Substitutions in an antibody against an ArsR family regulator

The target was an ArsR family transcriptional regulator from Spirochaetota, or possibly one domain of it: MITFKYGEALVWAVRDPERSRIIRLLAERRAHVSDIEQELGIPAHRVVSHLELLASVNLVEHTVTADTYPEYTVSRSMRPLINNYLAIGTQQTGENYPRARS

The starting antibody Fv, numbered sequentially along each chain, was: VH: EVQLVESGGDLVKPGGSLKLSCAASGFNFGNYAMSWVRQTPDKRLEWVATISGKRGKTYYPDSVKGRFTISRDNAKNTLYLQMSSLKSEDSAMYYCARAFFFFRALFLYWGQGTLVTVSA VL: DIVMTQSPSSLTVTAGEKVTMSCTSSQSLYDPRLNSHFVTWYQQKPGQPPKVLIYWMEFRYSGVPDRFTGSGSGTDFTLTISSVQAEDLAVYYCQNGLNIPATFGGGTKLELK

The two are predicted to dock like this:
């Protein structure tokens, strides 16, 4: 079992390229599993596994609506840290990457 | 680590009442739907109740509807099952479980259970 | 309600043998939005709660040995253990994960000689 301090969970989680892409998407907007699958091309069953892992270390959270399955977003408490991480990465890669909008 | 610890199981007479508790730790309890699942003496598994995380919406099968009430105290990280009008067919090991997808019941984490016996 | 029917009710096998057990549902468990069948397989060892082995018909949960394989389509589902180990002594349950009520099969008890 791996125990993480606040910032270490993010560094560890983003070592997986798929989890990194999921965190980027969820930092910009809420999404369902099917939205993540469609936009990122990651099979839904792997998306679910990544989301469970991210939730276990408090990087993402979800809501349940009355008539649909959950929407996911980055954890409110971790958002400043995640935003700083993504801003550093954006500067190093430039500004021309595609952005997903809802 | 996710931990779920049930308590409150006992021997009760038919028509009696009992309240079960489940202490949860290792996750953000208020964000997850929580369920009770029971295992009868013949080893059959039966879903008993679900409560959503934030809205507190409750769901029951017909077998317990009107007799059982699921509730939660998110400040105490505790799930409850109030049982009334107990019948012999309610005798079972009662498990607390965390659902992963609310309407796609997938019970990833289970407690060790608490035993309820209803006997004249 | 979706009825889940398991067979056989019990199996006795020798360690190292391949084991196959069946689960059928009274309605399709397929969800076209996720292109997945929502059947879950649980393992319950004596004196323990159930634990997830396979979710969405075919995907092994974290830490489950690759000797466990789930397959099927529509209403017919199979759990296979390619080479049974002594530690696999358990009851195996399938479960409808598509809708409420969450319904379970009656279980298949695996015993080793």

All structures and binding changes described here came from computer prediction, and none was measured in the lab.

Step 1 was heavy F101H, in CDR-H3. The model could not place the starting antibody reliably, so Phe101 had no known partners. The variant was a poorer predicted binder. Its placement was also uncertain, leaving no contacts to explain the loss.

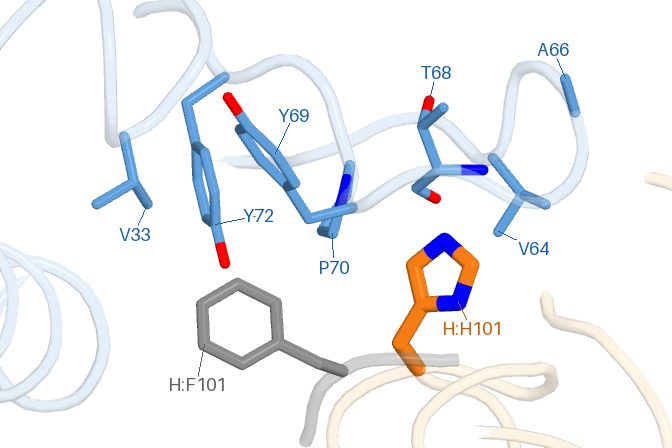
Heavy F101H near target Val33, Tyr69 and Tyr72, with the old side chain gray, the new one orange and target residues blue. Throughout, dashed lines are the polar contacts of just the one model drawn; a bond that most other predictions lack is treated as absent in the text.

Step 2 tried heavy R104F in the same loop, where the arginine's contacts were likewise unknown. Predicted affinity was about the same. The phenylalanine lay against target Tyr69, but this aromatic contact brought no evident benefit, and the parent sequence was kept.

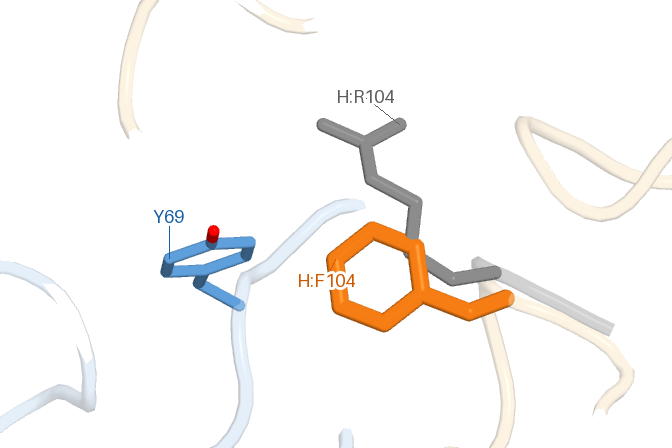
Heavy R104F beside target Tyr69.

Step 3, light F59Y, added a hydroxyl to a CDR-L2 ring that had no established partner. It was computed to be neutral, and the binding position remained unresolved.

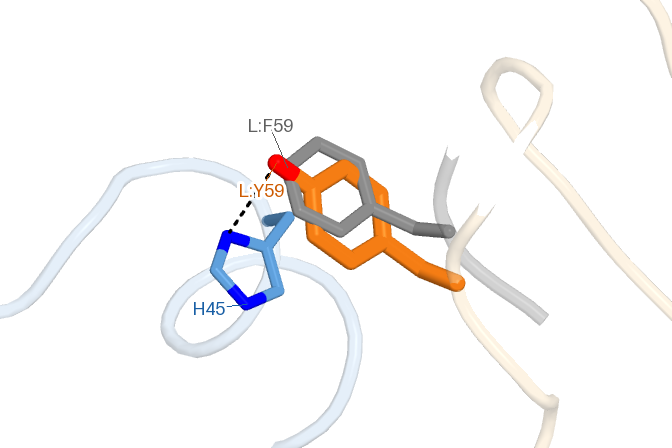
Light F59Y with target His45.

Step 4 was light Y55T, at a framework tyrosine whose contacts could not yet be assigned. The substitution was predicted to destabilize the complex. No dependable structure emerged to show why.

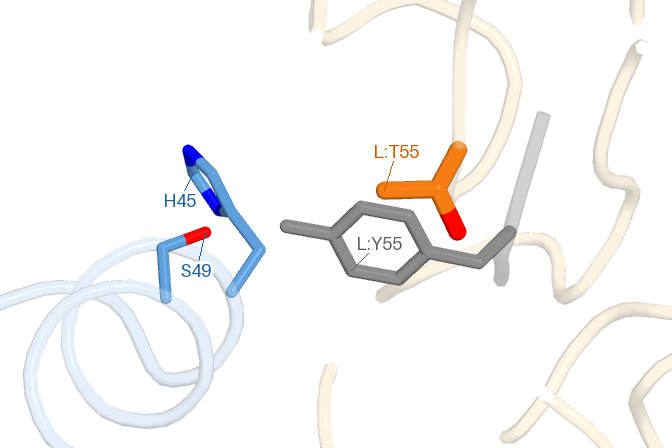
Light Y55T with target His45 and Ser49.

Step 5 replaced the same tyrosine through light Y55S. This was computed to be unfavorable too, again without a reliable placement. Threonine and serine both retain a hydroxyl, so the tyrosine's ring or reach may have been what mattered.

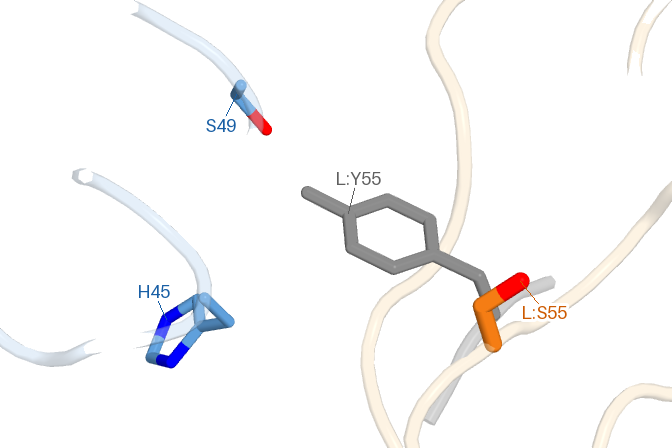
Light Y55S with target His45 and Ser49.

Step 6, heavy Y32F, removed the hydroxyl from a CDR-H1 tyrosine with no defined contacts. The result was a better predicted binder and became the parent sequence. The model now settled on a placement, with Phe32 resting on target Glu52, Ala55 and Ser56. A plain ring may suit this helical surface because it can lie there without burying a polar group.

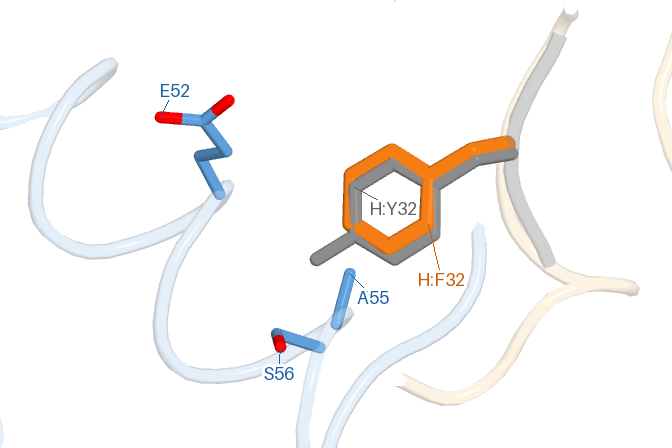
Heavy Y32F with target Glu52, Ala55 and Ser56, the old binder overlaid on the new pose.

Step 7 combined heavy N28A + G53S. Asn28, in CDR-H1, had formed a backbone-to-backbone hydrogen bond with target Ser56, and had both touched and hydrogen-bonded to target Asn58. Gly53, in CDR-H2, had no consistent partner. Predicted affinity was far higher, and both substitutions entered the parent sequence.

Ala28 kept the backbone bond and still lay against Asn58, without the hydrogen bond to it. Ser53 gained a hydrogen bond to target His62, while light Tyr55 lost one to target Ser49. The new bond may have helped anchor CDR-H2, but neither substitution could be credited alone.

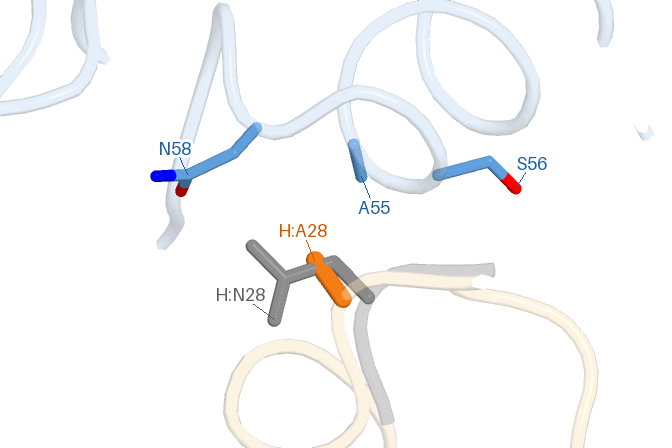
Heavy N28A with target Ala55, Ser56 and Asn58.

Step 8 paired heavy R98Y + F103Q in CDR-H3. Arg98 had made a salt bridge with target Glu52, and Phe103 had leaned on target Thr68. The variant was less likely to bind, by the model. Tyr98 offered Glu52 a neutral hydrogen bond, and Gln103 found no lasting partner. Losing the charge pair was a plausible cause, though it was not tested separately.

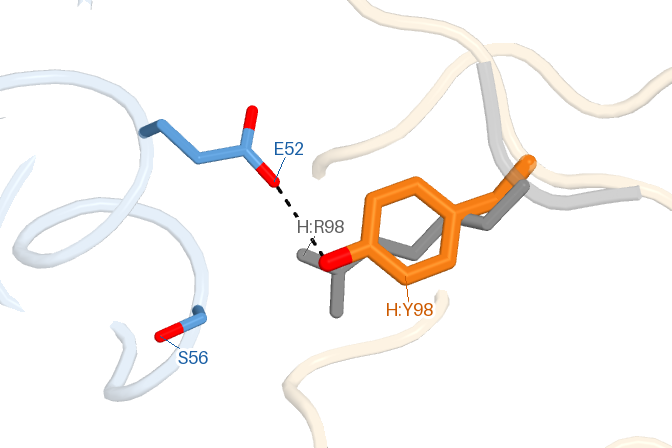
Heavy R98Y with target Glu52 and Ser56.

Step 9 was heavy Y59H, at a CDR-H2 tyrosine that had no stable contact with the target. Predicted affinity hardly moved. The histidine was equally unengaged, which probably explained the indifference.

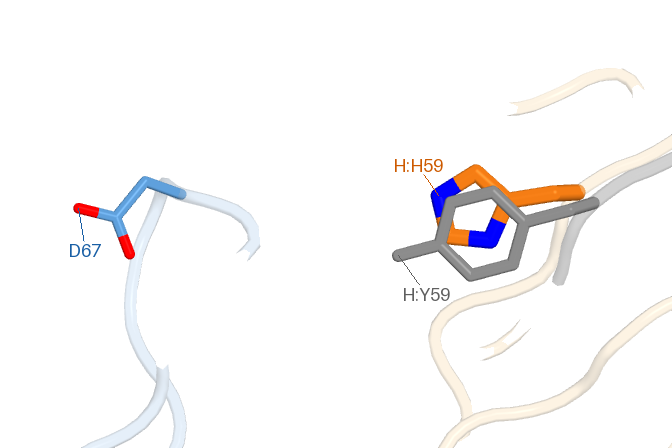
Heavy Y59H near target Asp67.

Step 10 put a different ring at that position with heavy Y59F. This too was computed to be neutral. Phe59 made no consistent contact, and although heavy Phe101 now reached target Val48, the parent sequence stayed as it was.

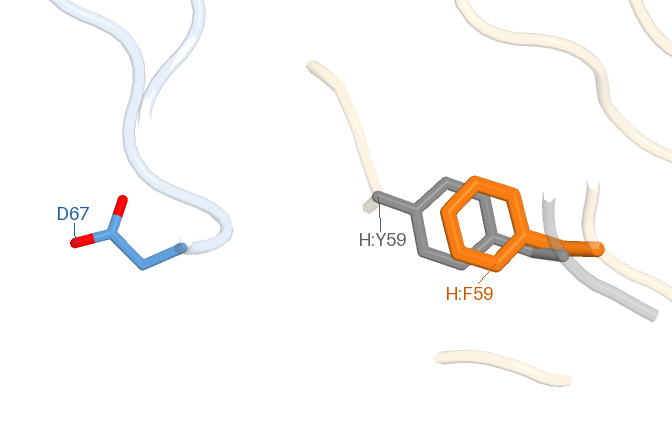
Heavy Y59F near target Asp67.

Step 11 introduced heavy N31D in CDR-H1. Asn31 had hydrogen-bonded to target Asn58 and to the backbone of target Ala55. The variant was a far poorer predicted binder, and the model could no longer place it with confidence. Aspartate has nearly the shape of asparagine, but it is negatively charged and lacks the amide's hydrogen bond donor. It probably could not satisfy the Ala55 backbone carbonyl.

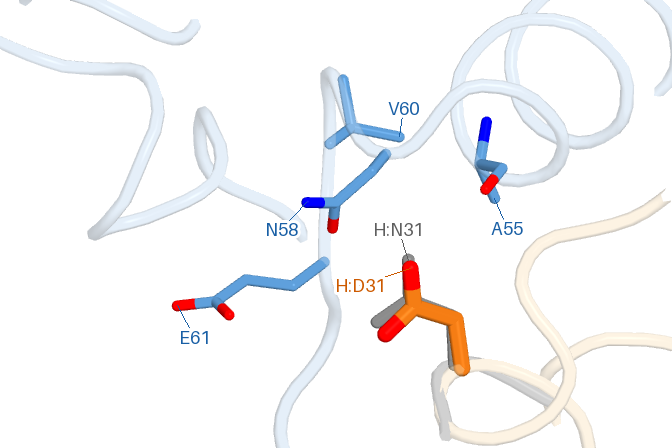
Heavy N31D with target Ala55, Asn58, Val60 and Glu61.

Step 12 was heavy A28N + S53A. Ala28 had contacted target Ser56 and Asn58, and Ser53 had hydrogen-bonded to target His62. The pair was predicted to destabilize the complex. Asn28 kept the existing contacts and recovered its hydrogen bond to Asn58, whereas Ala53 only grazed His62. This fitted a useful role for the serine hydroxyl, but a cost from the asparagine could not be excluded.

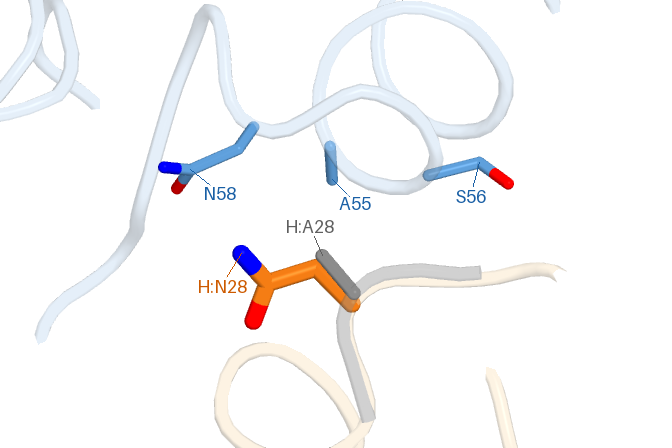
Heavy A28N with target Ala55, Ser56 and Asn58.

Step 13 tested heavy F32Y + L108Y. Phe32 had covered target Glu52, Ala55 and Ser56, and Leu108 in CDR-H3 had touched Glu52. Predicted affinity was far lower. Both tyrosines preserved those contacts, Tyr32 added hydrogen bonds to the backbone of Glu52 and Ser56, and light Tyr55 regained its bond to target Ser49. The contacts therefore did not explain the drop. It agreed with the preference for phenylalanine in step 6, although Tyr108 may have contributed.

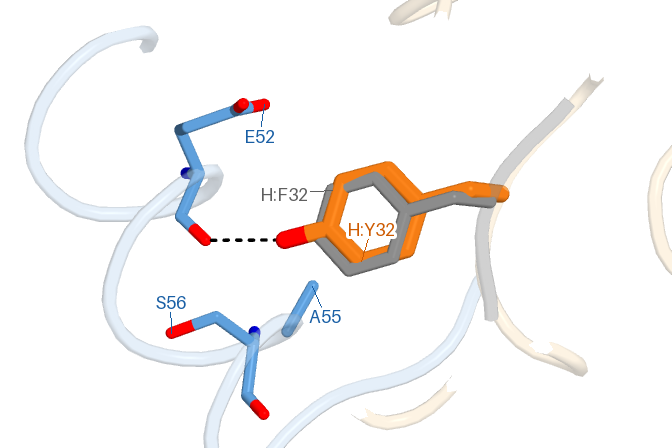
Heavy F32Y with target Glu52, Ala55 and Ser56.

Step 14, heavy F103S, shrank the CDR-H3 residue that had rested on target Thr68. It was computed to be favorable and was carried into the parent sequence. Ser103 itself had no steady partner, and heavy Phe32 lost touch with target Glu52. However, heavy Phe101 gained hydrogen bonds from its backbone to target Glu52 and His62. The small side chain may have let the loop settle into a better position, making the benefit indirect.

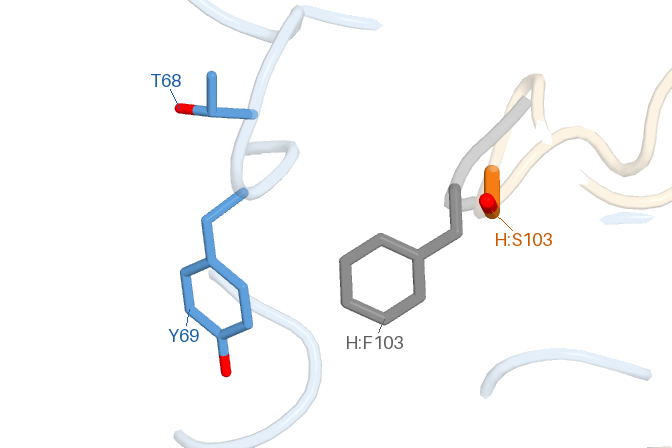
Heavy F103S with target Thr68 and Tyr69.

Step 15 was heavy F100Y, at a CDR-H3 ring that had only brushed target Glu52. The variant was less likely to bind, by the model, even though Tyr100 sat against both Val48 and Glu52 of the target. The added contact did not account for this, but partly burying an unpaired hydroxyl might have carried a cost.

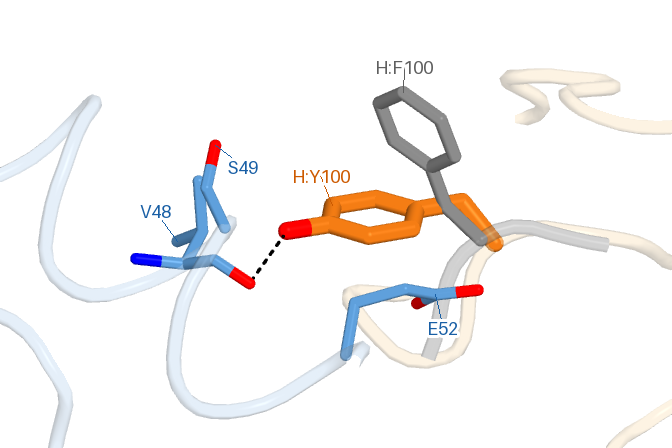
Heavy F100Y with target Val48, Ser49 and Glu52.

Step 16 revisited light F59Y, with Phe59 now lying against target His45. Predicted affinity was again essentially unchanged. Tyrosine made the same contact, suggesting that either ring served and the hydroxyl added little.

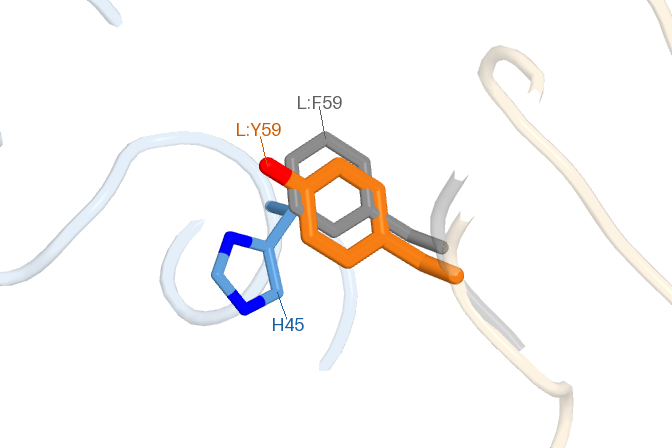
Light F59Y against target His45.

Step 17 was heavy F102I, at a CDR-H3 residue that had nestled against target Val33 and Val48. It was computed to be unfavorable. Ile102 touched target Tyr72 in place of the valines, and heavy Lys54 lost its hydrogen bond to the backbone of target His62. Isoleucine is hydrophobic too, but it was probably too short and branched to span the same patch.

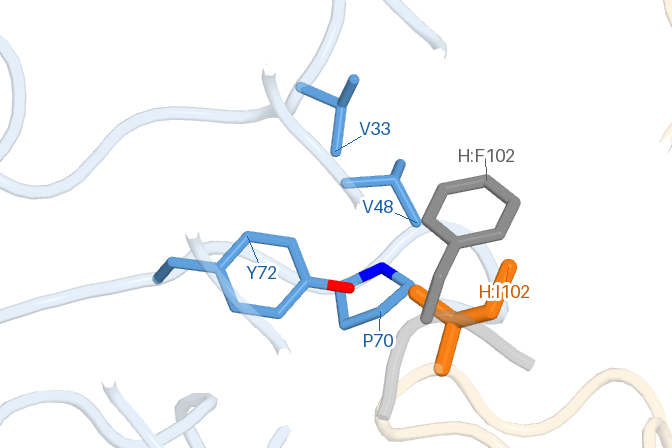
Heavy F102I with target Val33, Val48, Pro70 and Tyr72.

The best design carried heavy N28A + Y32F + G53S + F103S. It was a far better predicted binder than the start, with a confidently modelled interface: VH: EVQLVESGGDLVKPGGSLKLSCAASGFAFGNFAMSWVRQTPDKRLEWVATISSKRGKTYYPDSVKGRFTISRDNAKNTLYLQMSSLKSEDSAMYYCARAFFFSRALFLYWGQGTLVTVSA VL: DIVMTQSPSSLTVTAGEKVTMSCTSSQSLYDPRLNSHFVTWYQQKPGQPPKVLIYWMEFRYSGVPDRFTGSGSGTDFTLTISSVQAEDLAVYYCQNGLNIPATFGGGTKLELK

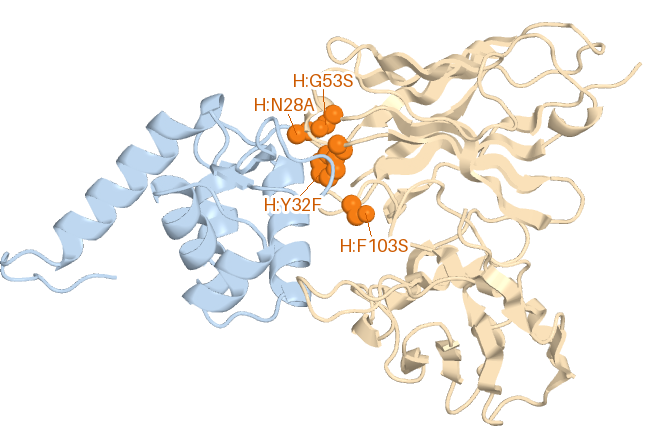
The final complex, with the target pale blue, the binder pale orange and side chains that differ from the start as orange spheres.

For this target, the predictions favored an aromatic core in CDR-H3. Heavy Phe101 lay among target Leu51, Glu52, Ala55, Val60, Glu61, His62 and Tyr72, while heavy Phe102 covered target Val33 and Val48. Beside them, heavy 103 did better as serine than as phenylalanine. In CDR-H1, the model preferred phenylalanine at heavy 32 against target Ala55 and Ser56, and a neutral amide at heavy 31 for target Ala55 and Asn58. Heavy Ala28 and Ser53 were favored as a pair, although the serine's bond to target His62 did not persist in the final structure.

Positive side chains met the target's acidic ones: heavy Arg98 paired with Glu52, heavy Lys54 with Glu61 and heavy Lys57 with Asp67. Light Tyr55, Trp56 and Phe59 gathered around target His45, and light Arg33 and Leu34 lay against target Tyr69. Many of these residues were never varied, so their importance was inferred from the structure. Light 59 tolerated either ring tried. Heavy 59 had also accepted other rings, though its tyrosine bonded to target Asp67 in the final complex.

The predictions argued against an acid at heavy 31, tyrosine at heavy 32 or 100, histidine at heavy 101, isoleucine at heavy 102 and small polar residues at light 55. They also suggested caution about giving up the charge at heavy 98. Extra contacts alone were a poor guide, since several variants gained them while predicted affinity fell.